# Fitting a minibinder to short-chain enoyl-CoA hydratase

The binder covered a mixed surface of short-chain enoyl-CoA hydratase, where loops, strands and short stretches of helix present hydrophobic side chains among polar and charged ones. All structures and outcomes described here were computed, with each interface judged from a prediction and nothing measured.

Target sequence, possibly a single domain: MHFQTIKVDIKEGLGIITLNRPEVLNALNNQVFQELAEAATSLGAREEVRVVLITGGPKVFAAGADIKQMVETGAVEMAMADKPSHRALAIIENLPKPVIAVMAGYALGGGLELALAADIRIAADNAQLGLPEIKLGIIPGAGGTQRLPRLIGAGLAKELIFTGDFLSAEEAWRIGLVNKVVPLEELFTEAEKLAKRIAERGAIALRMAKAAINEGLRMDLEAGLRYEHQCFSLLFATEDQKEGMRAFVEKRKPQFRGR

Starting binder, 83 residues: MSEEEIEELIEVGERLIEVMEEYKESGGDEELAEEIKELYKEFLELLEKYLNAGIKHDRVDDIMSFVMYVFLDDVMDKILENE

Computed backbone of the complex, before any changes:
């Protein structure tokens, strides 16, 4: 596929989406979200892609979203508008493959909301993260008020959203917003290293693990445990489950086929 | 990054915001558009240095919060992408 606002590369089992509006710090507009949705859907369907990475490159992840139309938009018109951001982020969140956000520099506003839709967040040591929308008299409109508190707890999420303050990468790591902080010069090497370790696992098992976690968090614990058991049980119909357990007994490395 | 460079970053950022407001009021004055391009280029160079220095500065963060608004403006996208 040919995109105007993003680049897509496939290498060594990894699908890499790179935001490509660097002149405006990768600000997210409707076209970016539409292209993200198309790219994620395509990469999700490709057998050779095992893990998806989303990045803005080495200088910035993404800062902001297009609010020009919002200045003059009335409440009813806004409520009825198509929401490509919500659709794109839902596709990323529900992709049947792991998604890693790889962040250098700013991840702000819509940029942080995009990162929150990913499964795993890796930050360079120069990264700064925040939801500054309150400074403009609005709130995060693409899931920040929902995904952030579910990740770091309501108190810290409210503090960040009410103040609009930025966190350093280290602060973000300390509160559980990001999984890992690495020196900027090692960012992409470390992110690909993690992605390749994940890509060595069985594709169906990864899909089921992600589904069990994500759907389970939308249920009470009892229902979530029942859903987990169904995901677990289905894996016993796969060839990969047989290969994984046989390889262990035979003391060899398993060769997963995603079946 | 020196304190003088941080002060320069703040001054450039504040001027950038101010010139953008003047540009909008003027209905698109080309001299102001060129000033915006020059200020934005300088702003990005200083901002990259600021980010890499690992410094936290509340005034810079506020400026950055408002500059995000600039990049979401269709007019500013046109000015910066016209080349």
């Amino acid at each position: 596929m040919h995109f105007q606002t993003i680049k897509v590369d496939i290498k060594e089992g990894l699908g890499i989406i790179t935001l490509n509006r660097p002149e405006v710090l990768n600000a997210l507009n409707n076209q970016v979200f539409q292209e993200l949705a198309e790219a994620a859907t395509s990469l999700g369907a490709r057998e050779e892609v095992r893990v998806v990475l989303i990045t803005g490159g080495p200088k910035v992840f993404a800062a902001g979203a297009d609010i020009k139309q919002m200045v003059e938009t009335g409440a009813v018109e806004m409520a009825m508008a198509d929401k490509p951001s919500h659709r794109a982020l839902a596709i990323i969140e529900n992709l049947p493959k792991p998604v890693i956000a790889v962040m250098a520099g700013y991840a702000l506003g819509g940029g942080l909301e995009l990162a929150l839709a990913a499964d795993i967040r890796i930050a360079a040591d120069n990264a700064q993260l925040g939801l500054p929308e309150i400074k403009l008299g609005i709130i995060p409109g693409a899931g920040g008020t929902q995904r952030l508190p579910r990740l770091i707890g309501a108190g810290l999420a409210k503090e960040l959203i009410f103040t609009g303050d930025f966190l350093s990468a280290e602060e973000a790591w300390r509160i559980g917003l990001v999984n890992k902080v690495v020196p900027l010069e090692e960012l992409f090497t470390e992110a690909e290293k993690l992605a390749k370790r994940i890509a060595e696992r069985g594709a169906i098992a990864l899909r089921m693990a992600k589904a069990a976690i994500n759907e389970g968090l939308r249920m009470d614990l009892e229902a979530g445990l029942r859903y987990e058991h169904q995901c677990f049980s289905l894996l016993f119909a796969t060839e990969d489950q047989k290969e994984g357990m046989r390889a262990f007994v035979e003391k060899r490395k398993p060769q997963f086929r995603g079946r | 990054m020196s304190e003088e460079e941080i002060e320069e970053l703040i001054e450039v950022g504040e001027r950038l915001i101010e010139v953008m407001e003047e540009y909008k009021e003027s209905g698109g004055d080309e001299e102001l558009a060129e000033e915006i391009k020059e200020l934005y280029k300088e702003f990005l160079e200083l901002l990259e240095k600021y980010l890499n220095a690992g410094i936290k500065h509340d005034r810079v963060d506020d400026i950055m919060s408002f500059v995000m608004y600039v990049f979401l403006d269709d007019v500013m996208d046109k000015i910066l992408e016209n080349e």

Initially, the binder's second helix lay along target Glu23, Leu25, Tyr106 and Asn126, and the following loop met target Gln128. Its third helix ran from target Phe166 and Lys135 past Pro132, Leu136 and Ile67 to Lys68 and Arg21. Each design was built on the baseline, the best binder up to that point, and compared with it.

## 1. Lys56→Met + Tyr69→Ile

Binder Lys56, in the loop, only grazed target Phe166, while Tyr69, in the third helix, rested on target Ile67 and Leu136. The modelled interaction got stronger, and both changes were kept.

Met56 spread across target Gln128, Phe166, Leu167 and Ser168, and Ile69 retained the tyrosine's partners. An uncharged, flexible chain probably settles on this patch more readily than lysine, although the two contributions were not separated.

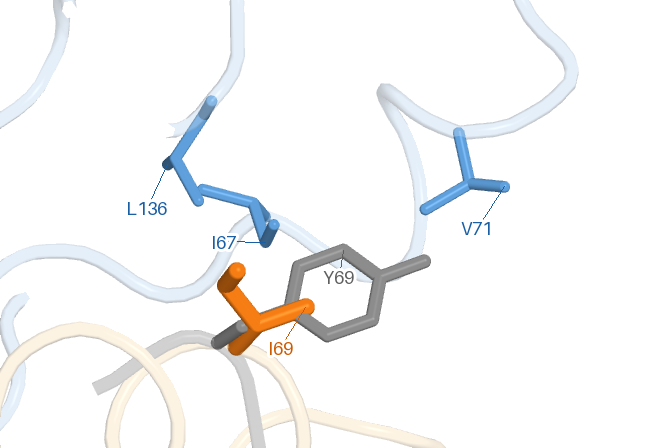
Tyr69→Ile beside target Ile67, Val71 and Leu136, with the old side chain gray, the new one orange and target residues blue. Dashes in these pictures mark polar contacts in a single prediction; the text follows the consensus of the predictions, so the two can differ.

## 2. Leu72→Val + Asp77→Gly

In the third helix, Leu72 touched target Ala65 and Asp66. Binder Asp77 formed a salt bridge with target Lys68 but also sat near the like-charged Asp66. The calculation favored the pair, which entered the baseline.

Val72 packed against target Val24, which Gly77 just brushed, and binder Met68 and Ile69 picked up target Leu25 and Pro132, respectively. Less bulk and less repulsion may have let the helix seat better, outweighing the lost salt bridge.

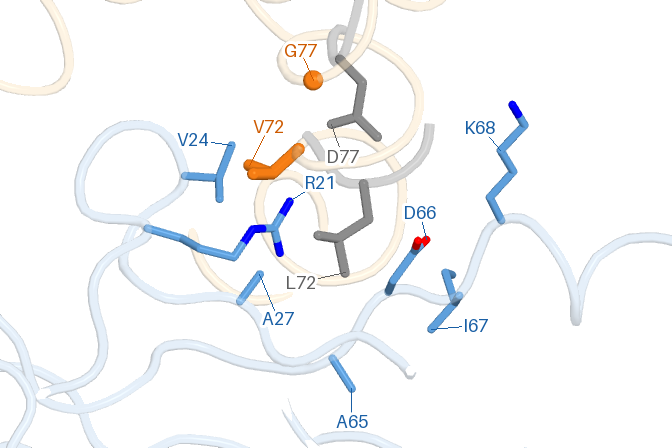
Leu72→Val + Asp77→Gly among target Arg21, Val24, Asp66 and Lys68.

## 3. Val72→Tyr + Met76→Phe

Both third-helix residues faced target Val24, Val72 closely and Met76 marginally. The modelled interface deteriorated sharply, so the baseline stood.

The binder shifted, leaving Tyr72 on target Ala27 and Phe76 without a steady partner. Its contacts from Met68 to target Leu25 and from Ile69 to target Pro132 vanished. The aromatic rings were probably too bulky together for the earlier seating.

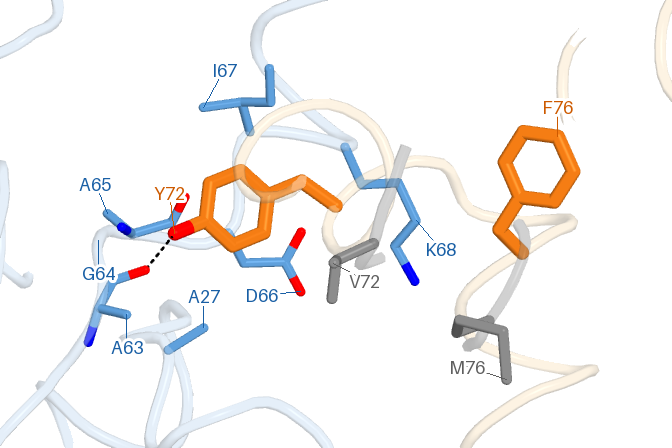
Val72→Tyr + Met76→Phe near target Ala27, Ala65 and Asp66, with the old binder superimposed on the new pose.

## 4. Val70→Asn + Asp74→Glu

Along the third helix, Val70 lay against target Ile67 and Leu136, and Asp74 against target Lys68. These changes were predicted to impair binding and were dropped.

Glu74 still reached the lysine, but Asn70 hardly met either hydrophobic partner. A polar amide suits such neighbors poorly, making position 70 the likelier cause.

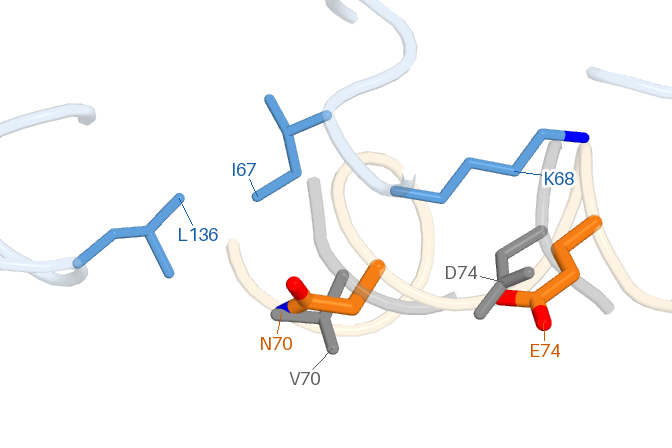
Val70→Asn + Asp74→Glu with target Ile67, Lys68 and Leu136.

## 5. Leu47→Phe + Gly54→His + Asn82→Glu

Leu47, in the second helix, contacted target Tyr106. Neither the loop's Gly54 nor Asn82, near the binder's end, had a steady partner. The calculation strongly disfavored this design, and it was discarded.

Phe47 stayed on target Tyr106, His54 reached target Asp125 and Asn126, and Glu82 remained free. Binder Glu48 lost target Lys59, and binder Met64 lost target Phe166. The larger ring at 47 may have disturbed the fit, but the contacts did not identify a culprit.

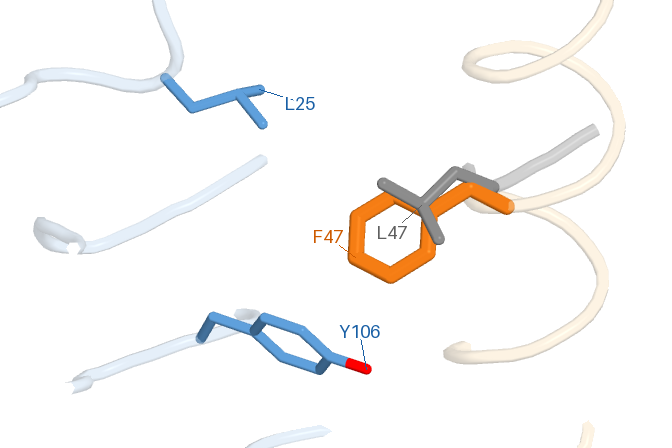
Leu47→Phe next to target Leu25 and Tyr106.

## 6. Met56→Lys + Asp61→Asn

Binder Met56 covered target Gln128 and Phe166 through Ser168, while Asp61, in the third helix, leaned on target Phe166. The modelled interaction became much weaker, and neither change was retained.

Lys56 hydrogen-bonded to the backbone of target Phe166 and formed a salt bridge with target Glu171. Asn61 kept the aspartate's contact. The new polar bonds apparently could not replace methionine's packing, though losing the charge at 61 may also have mattered.

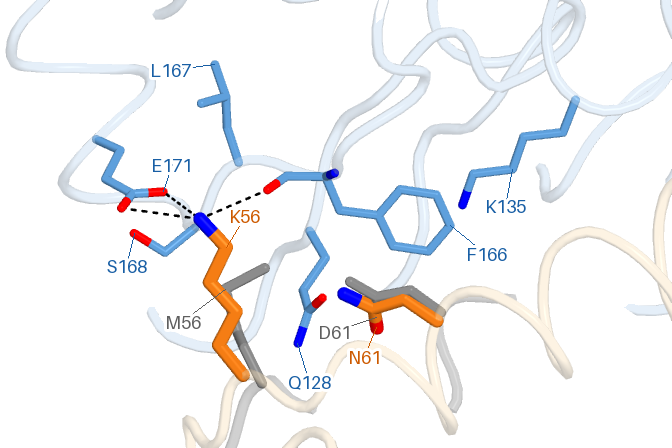
Met56→Lys + Asp61→Asn near target Lys135, Phe166 and Glu171.

## 7. Met56→Lys + Ile69→Phe

Met56 again started on the patch around target Phe166, and binder Ile69 touched target Ile67, Pro132 and Leu136. The modelled interface deteriorated, leaving the baseline in place.

Lys56 managed only the backbone hydrogen bond to target Phe166. Phe69 left target Ile67 and reached Ala65 and Glu133, while binder Val70 lost target Leu136. The ring may have crowded its neighbor, but the loss of methionine could equally explain the result.

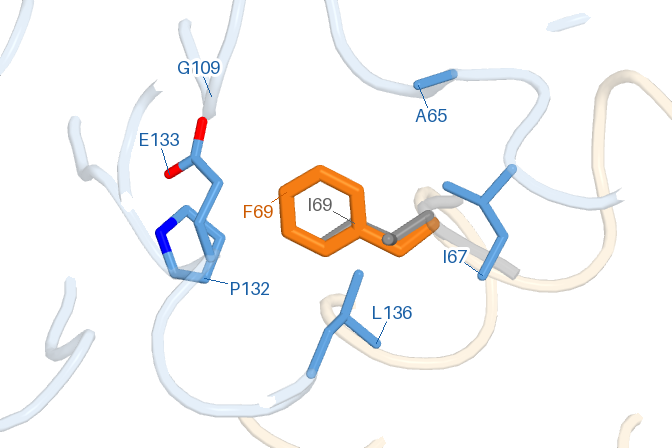
Ile69→Phe among target Ala65, Ile67, Pro132, Glu133 and Leu136.

## 8. Leu51→Glu + Asn52→Val

In the second helix, Leu51 nestled against target Gly105, Tyr106 and Gln128, and Asn52 hydrogen-bonded to target Asn126. The pair was predicted to impair binding severely and was rejected.

No reliable binding arrangement emerged, so new contacts could not be assigned. Putting a charge into a packed site and removing a hydrogen-bonding amide were both plausible causes.

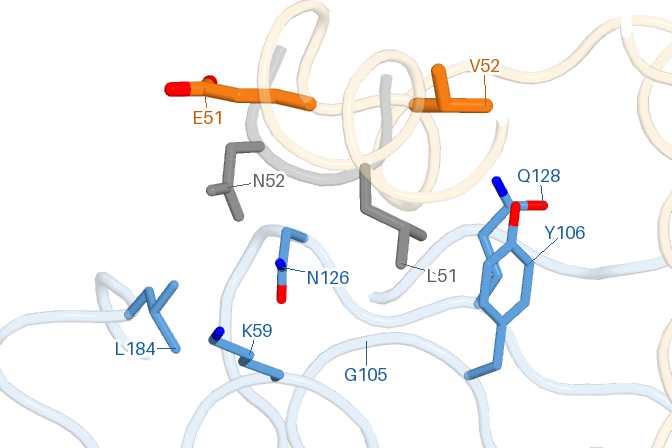
Leu51→Glu + Asn52→Val near target Gly105, Tyr106, Asn126 and Gln128.

## 9. Ile69→Gln + Asp73→Asn

Binder Ile69 sat among target Ile67, Pro132 and Leu136. One turn along, Asp73 paired with target Arg21 while lying against the like-charged target Asp66. The modelled interaction got weaker, and the baseline was kept.

Gln69 held only target Leu136, and Asn73 stayed on target Asp66 without the salt bridge. Relief from repulsion seemingly did not repay the lost packing and charge pairing.

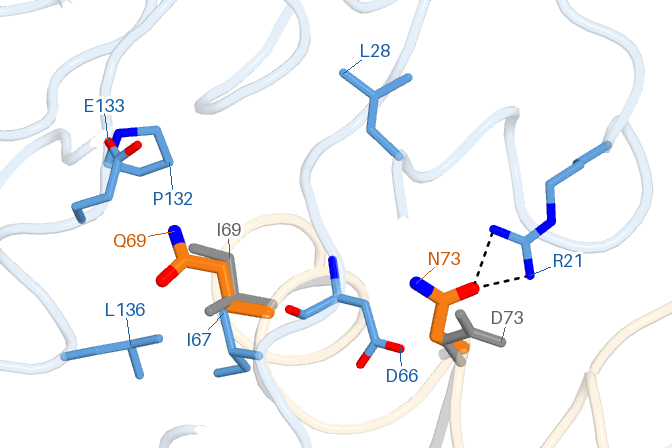
Ile69→Gln + Asp73→Asn with target Arg21, Asp66, Ile67, Pro132 and Leu136.

## 10. Met56→Leu + Asp74→Tyr + Gly77→Val

Binder Met56 lay across the target's Phe166 patch, Asp74 touched target Lys68, and Gly77 skimmed target Val24. The calculation heavily disfavored the combination, which went no further.

The binder could not be placed with confidence. Leucine's branching, the loss of an acid beside the target lysine, or added bulk at 74 and 77 could each have been responsible.

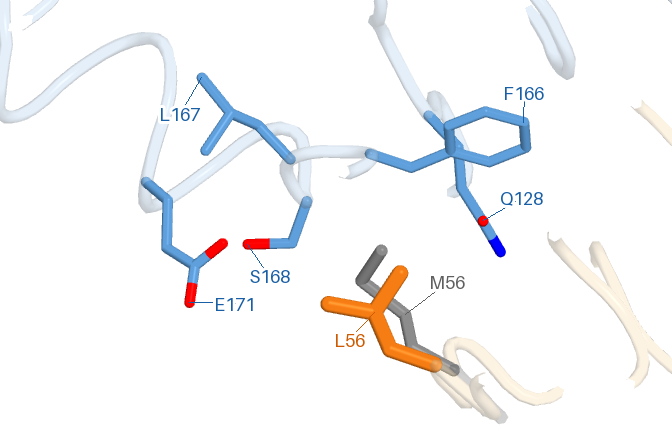
Met56→Leu beside target Gln128, Phe166, Leu167 and Ser168.

## 11. Leu44→Met + Tyr50→Lys + Lys78→Glu

In the second helix, Leu44 contacted target Leu25, and Tyr50 lightly touched target Tyr106 and Gln128. Binder Lys78 had no lasting partner. Predicted binding was essentially unchanged, and the baseline stayed.

Met44 preserved the hydrophobic contact, Lys50 hydrogen-bonded to target Gln128, and Glu78 stayed clear of the target. Binder Glu48 lost target Lys59, so small gains and losses may have cancelled.

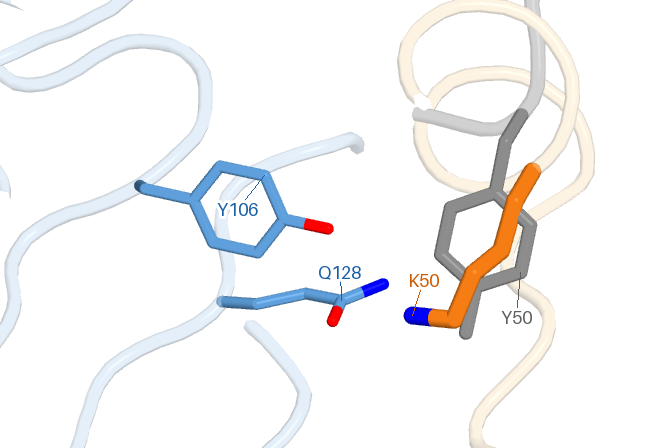
Tyr50→Lys beside target Tyr106 and Gln128.

## 12. Val12→Ile + Ser65→Thr + Val67→Ile

Ser65, in the third helix, touched target Pro132 and hydrogen-bonded to target Lys135. Binder Val12, in the first helix, and Val67, in the third, made no steady target contact. The modelled interface improved, and this design became the baseline.

Thr65 gave up the hydrogen bond but packed on target Pro132 and Leu136. Binder Met68 gained target Tyr106, and binder Asp73 traded packing on target Asp66 for Ala27. Threonine's methyl group plausibly suited its nonpolar neighbors, though the new isoleucines, both off the target, might have helped through the binder's own packing.

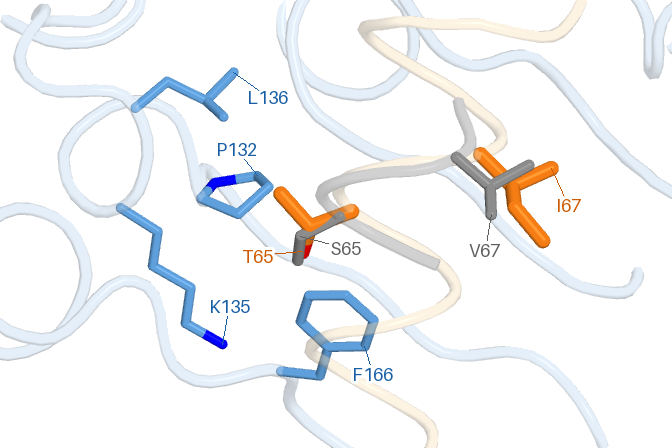
Ser65→Thr + Val67→Ile near target Pro132, Lys135, Leu136 and Phe166.

## 13. Gly54→His + Phe66→Met

The loop's Gly54 had no steady partner, whereas Phe66, in the third helix, rested on target Leu136. The changes were predicted to improve binding and were carried forward.

His54 packed against target Asp125 and Asn126. Met66 made no lasting contact, and binder Thr65 and Ile69 also lost target Leu136. Histidine's polar ring probably added useful coverage of this polar loop. It made the same contacts in design 5, suggesting that the accompanying changes caused that setback.

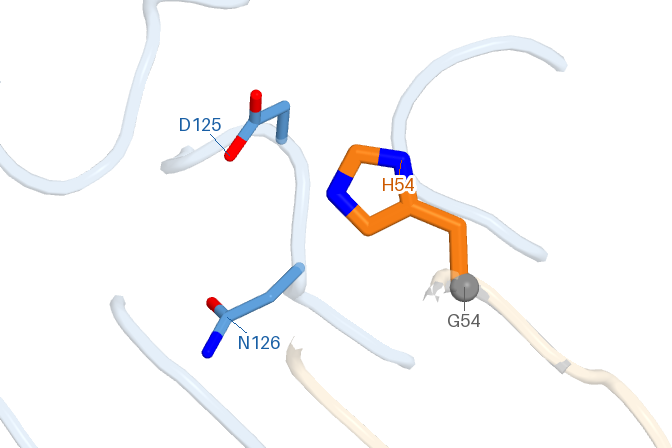
Gly54→His next to target Asp125 and Asn126.

## 14. Asn52→Gln + Thr65→Met + Met68→Leu

Binder Asn52 hydrogen-bonded to target Asn126, Thr65 touched target Pro132, and Met68 spanned target Leu25, Ala63 and Tyr106. The modelled interaction weakened greatly, so all three changes were abandoned.

Gln52 lost the hydrogen bond, and Leu68 no longer reached target Tyr106. Met65 extended to target Lys135 and Leu136, but binder Val70 came off target Ile67 and Leu136. Side-chain length seemed to matter even where the chemistry stayed similar, although no single change could be blamed.

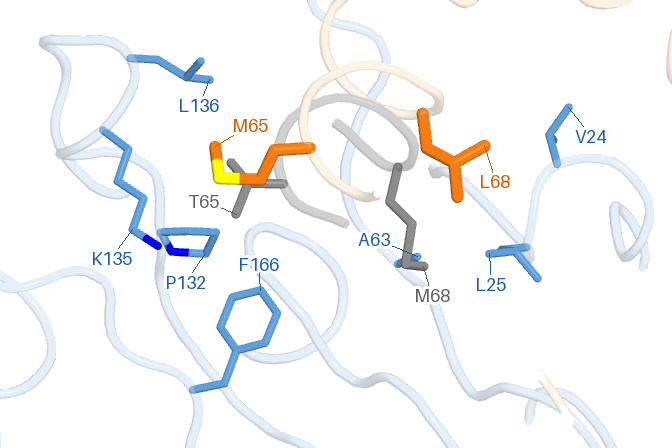
Thr65→Met + Met68→Leu among target Leu25, Ala63, Pro132, Lys135 and Leu136.

## 15. Leu44→Arg + Tyr50→Asp

Binder Leu44 sat on target Leu25, and Tyr50 made glancing contact with target Tyr106 and Gln128. The calculation disfavored this pair by a wide margin, and it was not adopted.

The prediction yielded no dependable placement. Since methionine at 44 and lysine at 50 had been tolerated, a charge against target Leu25 was a likely problem, though the short acid at 50 could also have contributed.

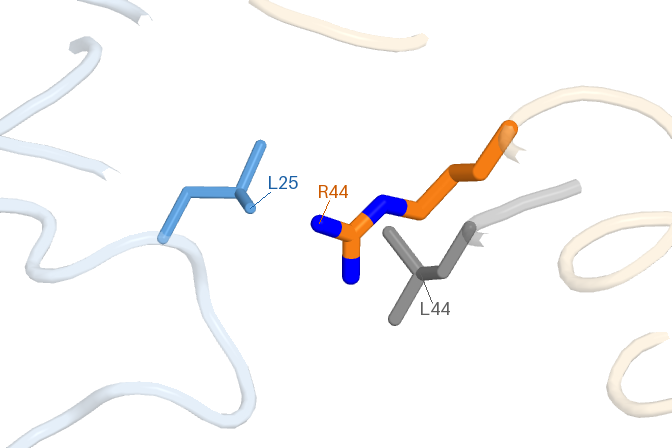
Leu44→Arg facing target Leu25.

## The best design

Design 13 was the best overall, with a confidently modelled interface and much better predicted binding than the start. It carried Val12→Ile + Gly54→His + Lys56→Met + Ser65→Thr + Phe66→Met + Val67→Ile + Tyr69→Ile + Leu72→Val + Asp77→Gly.

Final sequence: MSEEEIEELIEIGERLIEVMEEYKESGGDEELAEEIKELYKEFLELLEKYLNAHIMHDRVDDIMTMIMIVFVDDVMGKILENE

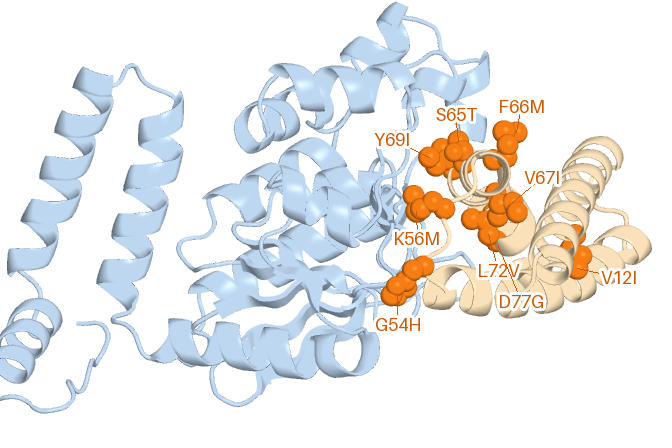
The final complex, with the target pale blue, the binder pale orange and side chains that differ from the start as orange spheres.

## What this target wants

Because changes came in groups, these preferences remain inferences. The predictions favored aliphatic packing along the binder's second helix: leucine or methionine at 44 for target Leu25, and leucines at 47 and 51 around target Tyr106. In the loop, they favored histidine at 54 for target Asp125 and Asn126, and methionine at 56 for the target's Phe166 patch.

In the third helix, the calculation preferred methionine at 68, reaching target Leu25, Ala63 and Tyr106. Compact, branched residues suited 65, 69, 70 and 72, facing target Pro132, Ile67, Leu136 and Val24, with glycine at 77. The best model also kept binder Asn52 bonded to target Asn126, and binder Asp62, Asp73 and Asp74 paired with target Lys135, Arg21 and Lys68, respectively.

The predictions argued against charges at binder positions 44, 51 and 56, amides at 69 and 70, and added bulk at 47, 72 and 77. Extra polar bonds generally did not compensate for lost close packing.